Client: Which surface of the target does this nanobody cover?

Consultant: It covers a helix with exposed hydrophobic side chains, the neighbouring strands and an acidic loop on small nuclear ribonucleoprotein E from teleost fish.

Client: The target sequence is: MAYRGQGQKVQKVMVQPINLIFRYLQNRSRIQVWLYEQVNMRIEGCIIGFDEYMNLVLDDAEEVHMKTKNRKPLGRIMLKGDNITLLQSVSN

The starting nanobody is: QVQLVESGGGLVQPGGSLRLSCAASGFISSRSIFAWFRQAPGKEREGVSWLILRTGKTTYVDSVKDRFTISRHNANNTVYLQMNMLKPEDTAIYYCAALVRRSGRPFRPSDIYWGQGTQVTVSS

Computed backbone of the complex, before any changes:
């Protein structure tokens, strides 16, 4: 069920993320972002904005290293929509 | 002060069709997004379709793909949702939404404007 970063991200990921982005933006949920071709690290943060190209602005963002569980604070960042494979709520 | 008014809802038999309209007033830039959302009883509001004004690109959730068509009429700033082959699970309050882009900054929750909704009921 989990996506694993694929060359077809443009077609299907863009359809799904807008509904999720809207819900997470409205609820101010902290989310975990899976990145294209990156299995060792994910980004966590709260969505505070997005644009028509599906780029996201995350606040209180952190790098989460999946093997060590280490976290590196990033502050406020923008993630390019083309790099996003999956969005997942952290608290639910 | 963007205002949206939906119309065209009603009762329809399974397999039937309805066309929803959303009349928008106020300034809406070409970088904005129009969308249709729906909320079934006891469920969360969910997006159904959206239209990116700058490119004309339309997108649909899988459950309505090939049955619903979002379109707009540029002259009167009206967005439509043509709903064909309606099913009982399409029963919901349908809301028009505008994500209004006024500058280069990303959309924020305050940039989202909602209509009051129009009821669609699909039952025999």
């Amino acid at each position: 069920m989990a996506y694993r970063g694929q060359g077809q991200k443009v077609q299907k990921v863009m359809v799904q993320p807008i509904n999720l982005i809207f819900r997470y933006l409205q609820n101010r949920s902290r989310i975990q972002v899976w990145l294209y071709e990156q299995v060792n690290m994910r980004i966590e943060g709260c969505i505070i904005g997005f644009d028509e190209y599906m780029n996201l602005v995350l606040d209180d963002a952190e790098e989460v290293h999946m093997k060590t569980k280490n976290r590196k604070p990033l502050g406020r960042i923008m993630l390019k929509g083309d790099n996003i494979t999956l969005l997942q709520s952290v608290s639910n | 002060q963007v205002q949206l008014v939906e119309s065209g809802g009603g009762l329809v038999q399974p397999g039937g069709s309805l066309r929803l309209s959303c009349a928008a007033s106020g300034f809406i830039s070409s970088r904005s997004i129009f969308a249709w959302f729906r909320q079934a009883p006891g469920k969360e509001r969910e997006g159904v379709s959206w239209l990116i004004l700058r490119t004309g690109k339309t997108t649909y959730v899988d459950s309505v793909k090939d049955r619903f068509t979002i379109s707009r009429h540029n002259a009167n700033n009206t967005v439509y949702l043509q709903m064909n082959m309606l099913k009982p699970e399409d029963t919901a309050i349908y809301y028009c939404a505008a994500l209004v882009r006024r500058s280069g900054r990303p959309f924020r929750p305050s940039d989202i404007y909602w209509g009051q909704g129009t009821q669609v009921t699909v039952s025999s």

Consultant: Every structure and effect on binding here is computed, not measured. Numbering runs sequentially along each chain, without an antibody scheme. Replacements are always in the binder, and each mutant is compared with the baseline, the best design so far.

Client: What happens with isoleucine 52 to alanine, arginine 54 to alanine and isoleucine 112 to leucine?

Consultant: Predicted affinity is about unchanged, and the baseline stays. Originally, Ile52 rests against target Glu52, Arg54 hydrogen-bonds to target Tyr53, and Ile112 meets target Phe22. The mutant has no reliable placement, so contacts cannot explain this tolerance.

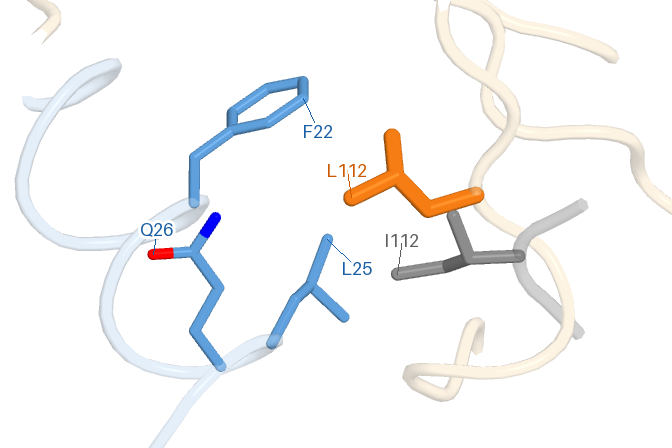
Isoleucine 112 to leucine near target Phe22, Leu25 and Gln26, with the old side chain gray, the new orange and target residues blue. Each close-up shows one of several predicted models, with close polar atoms joined by dashes; only those that persist from model to model count as bonds in the text.

Client: And valine 100 to alanine?

Consultant: Predicted affinity rises sharply, making this the baseline. Neither side chain at this CDR3 position steadily touches the target, so the effect is probably indirect. Binder Ile33, Trp50 and Arg54 gain packing against target Ile18, Phe22 and Glu52, respectively, while framework links to target Arg23 and Asn19 disappear.

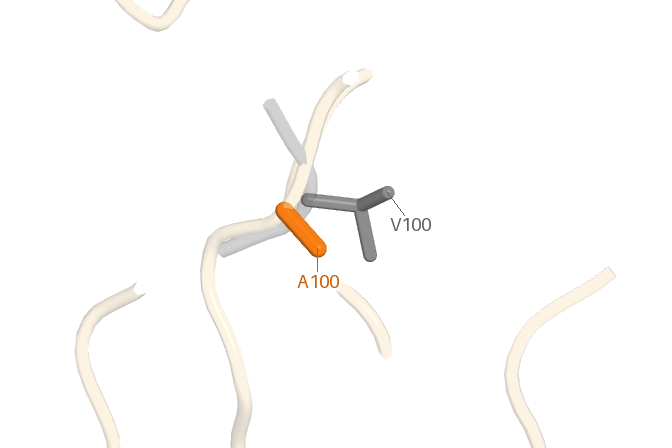
Valine 100 to alanine, with no target residue close enough to draw.

Client: What about threonine 59 to aspartate, leucine 99 to histidine and phenylalanine 107 to isoleucine?

Consultant: Together they are predicted to be very damaging. In the baseline, Thr59 grazes the target, Leu99 lies against target Phe22 and Phe50, and Phe107 packs and makes a backbone hydrogen bond with target Phe50. Polar histidine may suit that aromatic patch poorly, but the mutant's pose is uncertain and no replacement is isolated.

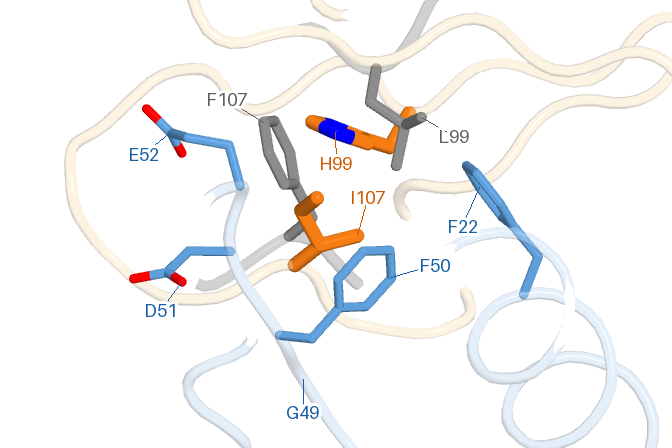
Phenylalanine 107 to isoleucine and leucine 99 to histidine, near target Phe22, Phe50 and Asp51.

Client: How does leucine 99 to tryptophan fare?

Consultant: It is predicted to be tolerated, with no gain, so leucine stays. Tryptophan covers the same target Phe22 and Phe50, suggesting room for a larger hydrophobic group. Losses elsewhere, including binder Trp50 against target Phe22, may offset any benefit.

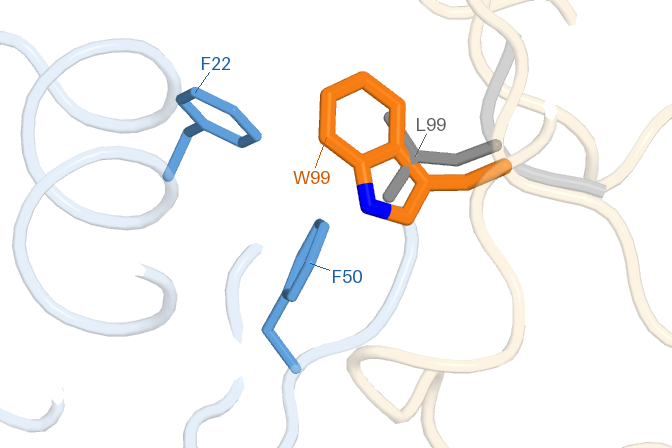
Leucine 99 to tryptophan, beside target Phe22 and Phe50.

Client: What does arginine 102 to proline do?

Consultant: It is predicted to strengthen binding and joins the baseline. Neither residue keeps contact with the target, and binder Tyr60 loses a backbone hydrogen bond to target Gln16, so contacts do not explain the gain. Proline may restrict CDR3 to a useful shape.

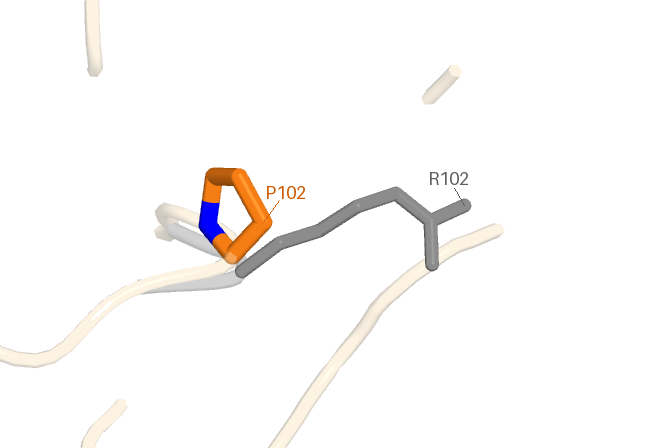
Arginine 102 to proline, with no target residue within drawing range.

Client: How about serine 30 to aspartate, arginine 101 to lysine and proline 109 to isoleucine?

Consultant: This mutant is expected to be a much weaker binder. Position 30 still has no steady contact, Lys101 retains the salt bridge to target Glu52, and Ile109 adds target Gln26 to proline's contact with target Leu25. These contacts reveal no obvious cause.

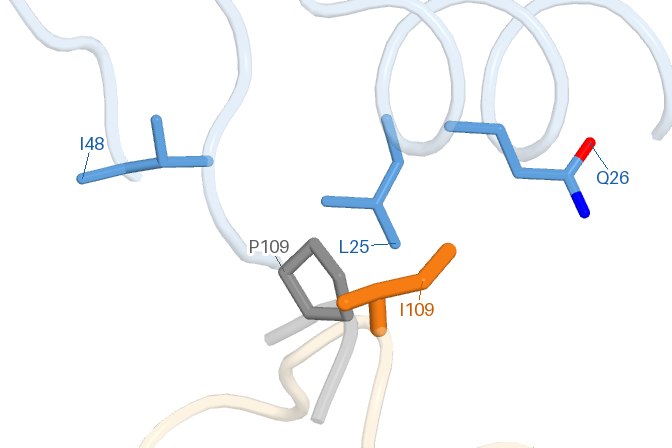
Proline 109 to isoleucine, near target Leu25, Gln26 and Ile48.

Client: And arginine 101 to lysine alone?

Consultant: Predicted affinity falls steeply, so this replacement could account for the previous result. The salt bridge to target Glu52 survives, but binder Ile33 loses its packing there. Charge alone seems insufficient; arginine's broad, flat tip may organize this region better.

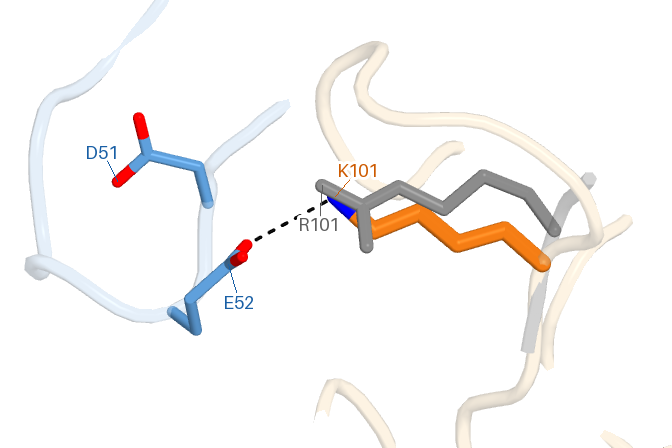
Arginine 101 to lysine, beside target Asp51 and Glu52.

Client: What follows from tryptophan 50 to asparagine, isoleucine 52 to serine and arginine 54 to tryptophan?

Consultant: They are predicted to weaken binding greatly. Baseline Trp50 spans target Ile18, Asn19 and Phe22, Ile52 brushes the target, and Arg54 lies against target Glu52 and Tyr53. Losing the large ring over the helix is a plausible cause, though the replacements come together and the mutant cannot be placed reliably.

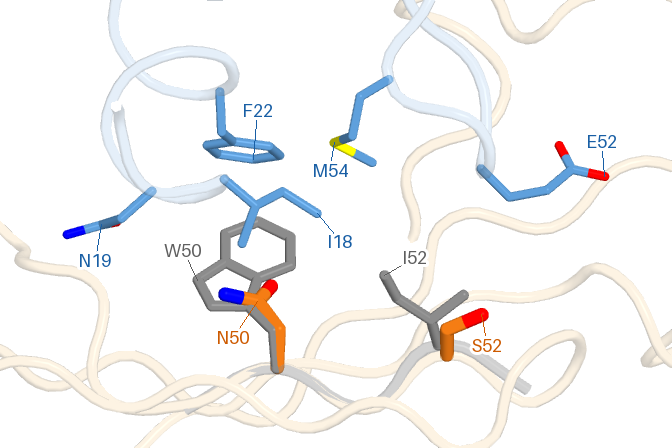
Tryptophan 50 to asparagine and isoleucine 52 to serine, overlaid on the baseline pose near target Ile18, Phe22 and Glu52.

Client: What about tryptophan 50 to aspartate, arginine 101 to glutamate and arginine 108 to leucine?

Consultant: The combination is predicted to be harmful. Asp50 hydrogen-bonds to the backbone of target Ile18 but gives up tryptophan's packing against target Asn19 and Phe22. Glu101 loses the salt bridge to target Glu52, as expected for like charges, while position 108 stays peripheral. New bonds from binder Arg54 to target Glu52 and Tyr53 may cushion the loss.

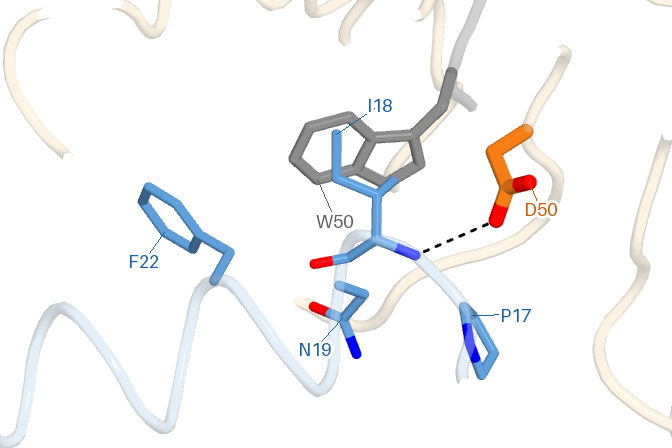
Tryptophan 50 to aspartate, near target Ile18, Asn19 and Phe22.

Client: How does arginine 31 to asparagine fare?

Consultant: Predicted affinity falls. Arg31 in CDR1 both packs against target Glu52 and pairs with its charge, whereas the shorter, neutral asparagine hardly reaches it. Binder Arg54 gains a salt bridge to that glutamate, apparently without making up the difference.

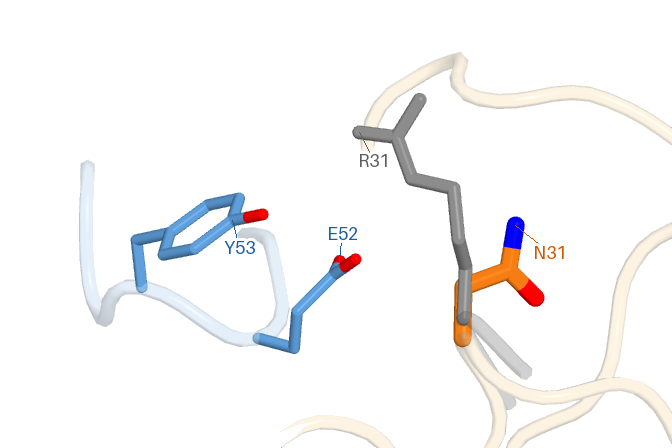
Arginine 31 to asparagine, beside target Glu52 and Tyr53.

Client: And tryptophan 50 to isoleucine, threonine 59 to methionine and isoleucine 112 to valine?

Consultant: A far weaker binder is expected. In the baseline, Trp50 and Ile112 both touch target Phe22, while Thr59 skims target Ile18. Smaller residues at 50 and 112 might leave the helix poorly covered, but no dependable pose supports that inference.

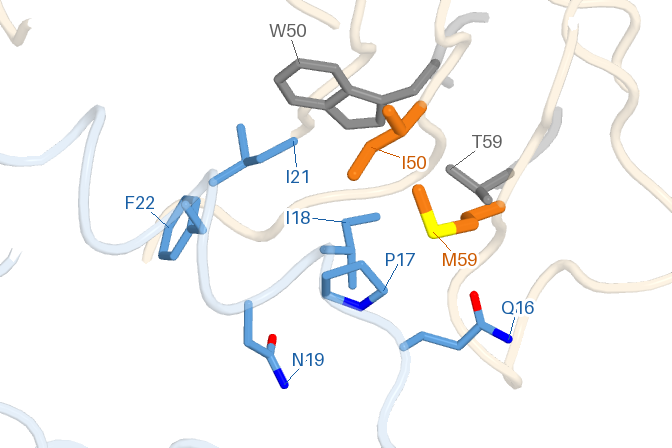
Tryptophan 50 to isoleucine and threonine 59 to methionine, near target Ile18, Asn19 and Phe22.

Client: What does proline 106 to serine do?

Consultant: It is predicted to be highly damaging. Proline sits against target Phe50 and Val57; serine touches target Gly49 and Phe50 but loses the valine. A small polar side chain probably suits this hydrophobic strand surface poorly.

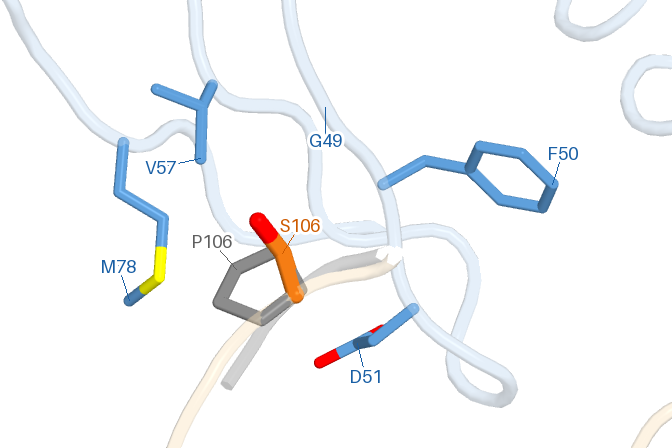
Proline 106 to serine, near target Gly49, Phe50 and Val57.

Client: What about arginine 31 to leucine?

Consultant: Predicted affinity falls a long way. Leucine cannot reproduce arginine's salt bridge to target Glu52. The mutant's placement is uncertain, but together with the asparagine result, this suggests a need for a long, positive side chain.

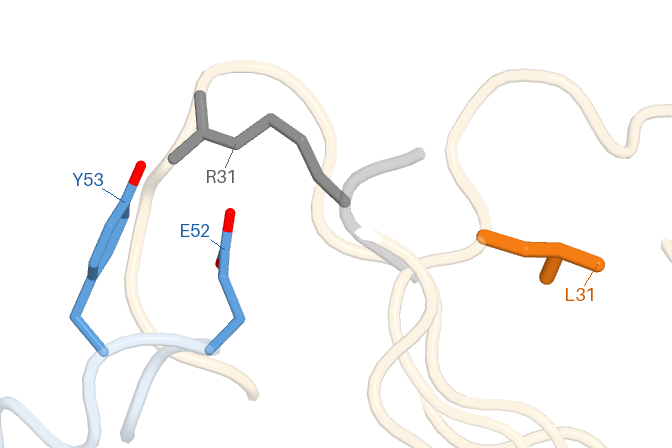
Arginine 31 to leucine, overlaid on the baseline pose beside target Glu52 and Tyr53.

Client: How about serine 29 to threonine, proline 106 to isoleucine and proline 109 to isoleucine?

Consultant: The set is predicted to be advantageous, and all three enter the baseline. Ile106 keeps target Phe50 and Val57 and adds target Gly49, Asp51 and Met78. Ile109 extends from target Leu25 to target Phe22 and Gln26, while position 29 still makes no steady contact.

Elsewhere, binder Trp50 gains a hydrogen bond to target Asn19, and binder Arg54 and Arg105 form salt bridges to target Glu52 and Asp51, respectively, although Arg101 loses its own. Broader hydrophobic coverage plausibly helps, but no single replacement can take the credit.

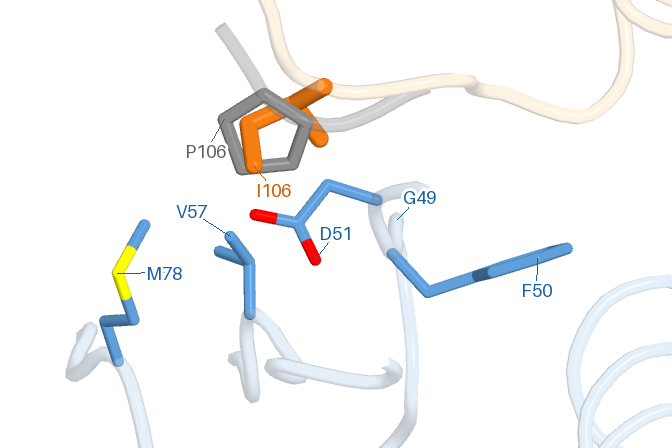
Proline 106 to isoleucine, near target Gly49, Phe50, Asp51, Val57 and Met78.

Client: And phenylalanine 107 to tryptophan?

Consultant: It is predicted to weaken binding markedly. The backbone hydrogen bond to target Phe50 persists, and packing spreads from target Asp51 to target Phe50 and Glu52. However, binder Ile109 loses target Phe22, even as Trp114 regains it. The larger ring may shift CDR3 unfavorably despite touching more of the target.

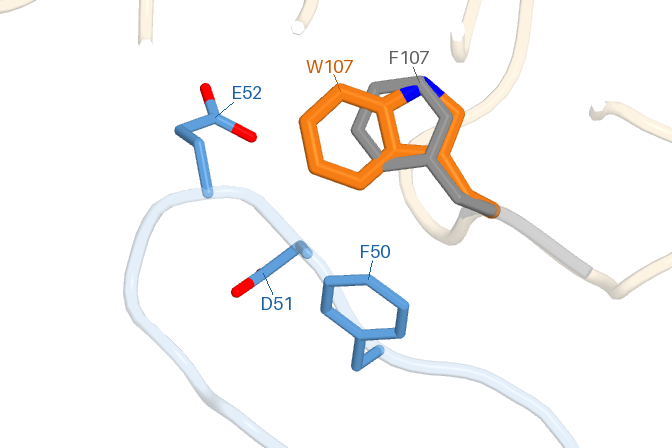
Phenylalanine 107 to tryptophan, beside target Phe50, Asp51 and Glu52.

Client: What happens with tryptophan 50 to tyrosine?

Consultant: Predicted affinity falls sharply. Tyrosine still covers target Ile18, Asn19 and Phe22 but lacks the hydrogen bond to that asparagine, and binder Ile109 loses target Phe22. Tryptophan's particular shape and ring NH may matter beyond simply being aromatic.

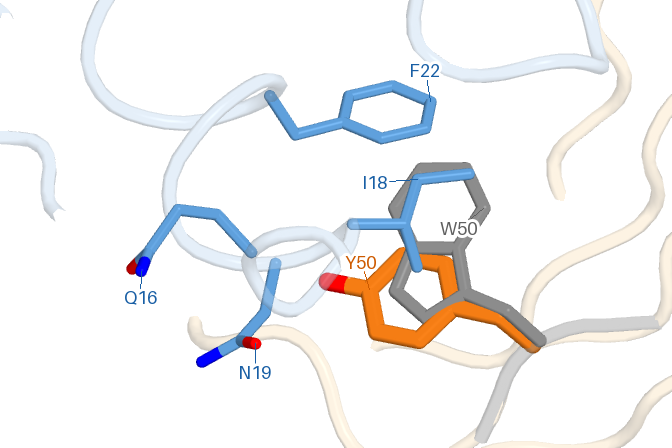
Tryptophan 50 to tyrosine, near target Ile18, Asn19 and Phe22.

Client: How does isoleucine 52 to valine fare?

Consultant: This replacement is predicted to be harmful. Isoleucine only brushes target Ile18, Glu52 and Met54, whereas valine packs against that glutamate. Yet binder Trp50 loses its hydrogen bond to target Asn19, and both Trp50 and Ile109 lose target Phe22. Ile52 may help position its neighbours in this baseline.

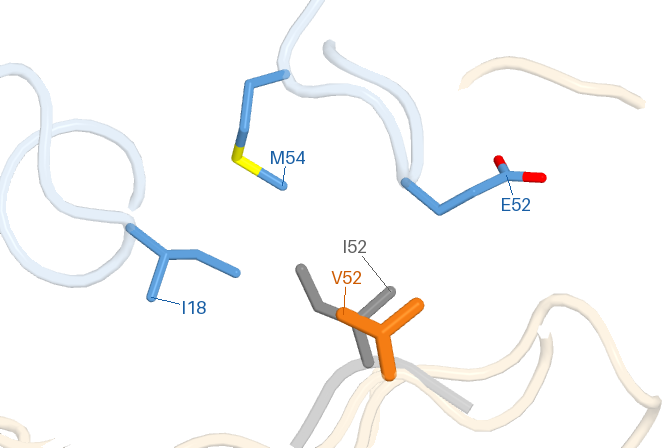
Isoleucine 52 to valine, near target Ile18, Glu52 and Met54.

Client: What about arginine 31 to tryptophan, isoleucine 52 to methionine and phenylalanine 107 to leucine?

Consultant: The mutant is expected to be a much weaker binder. Trp31 forfeits the salt bridge to target Glu52, and Leu107 keeps its backbone hydrogen bond but loses packing against target Asp51. Met52 gains packing against target Ile18 and Glu52. The lost charge fits the other results at position 31, though it is not isolated here.

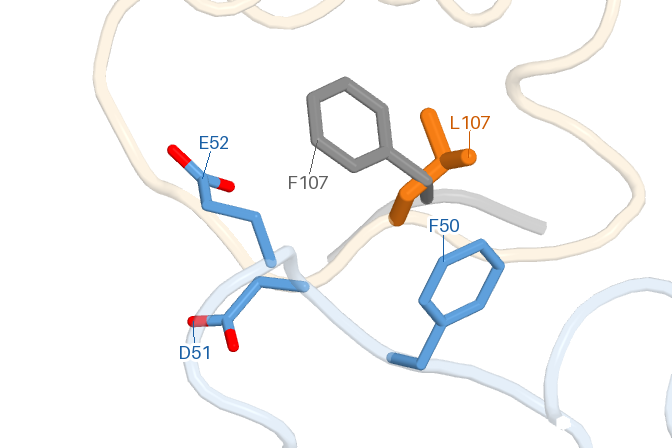
Phenylalanine 107 to leucine, beside target Phe50, Asp51 and Glu52.

Client: Which design comes out best overall?

Consultant: The predictions favor this sequence: QVQLVESGGGLVQPGGSLRLSCAASGFITSRSIFAWFRQAPGKEREGVSWLILRTGKTTYVDSVKDRFTISRHNANNTVYLQMNMLKPEDTAIYYCAALARPSGRIFRISDIYWGQGTQVTVSS

It carries serine 29 to threonine, valine 100 to alanine, arginine 102 to proline, proline 106 to isoleucine and proline 109 to isoleucine. Its interface is confidently modelled, and its predicted affinity is far above that of the start.

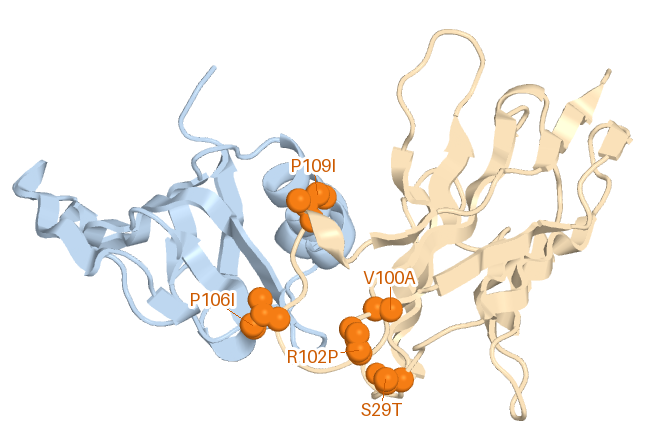
The final complex, with the target pale blue, the binder pale orange and side chains that differ from the start as orange spheres.

Client: So what does this target want from a binder?

Consultant: The predictions favor hydrophobic coverage of the helix, with binder Ile33 and Trp50 on target Ile18, and binder Phe37, Trp50, Ile109 and Ile112 around target Phe22. On the strands, they favor leucine or tryptophan at binder position 99, a nonpolar residue such as Ile106, and Phe107 with its backbone paired to target Phe50.

The acidic patch suits arginines: binder Arg31 and Arg54 at target Glu52, and binder Arg105 at target Asp51. Binder Ala100 and Pro102 are favored too, probably for shaping CDR3.

The predictions argue against removing the charge at binder position 31 or putting serine at 106. They also disfavor several seemingly conservative choices in the baselines where they appear: tyrosine at 50, valine at 52, lysine at 101 and tryptophan at 107.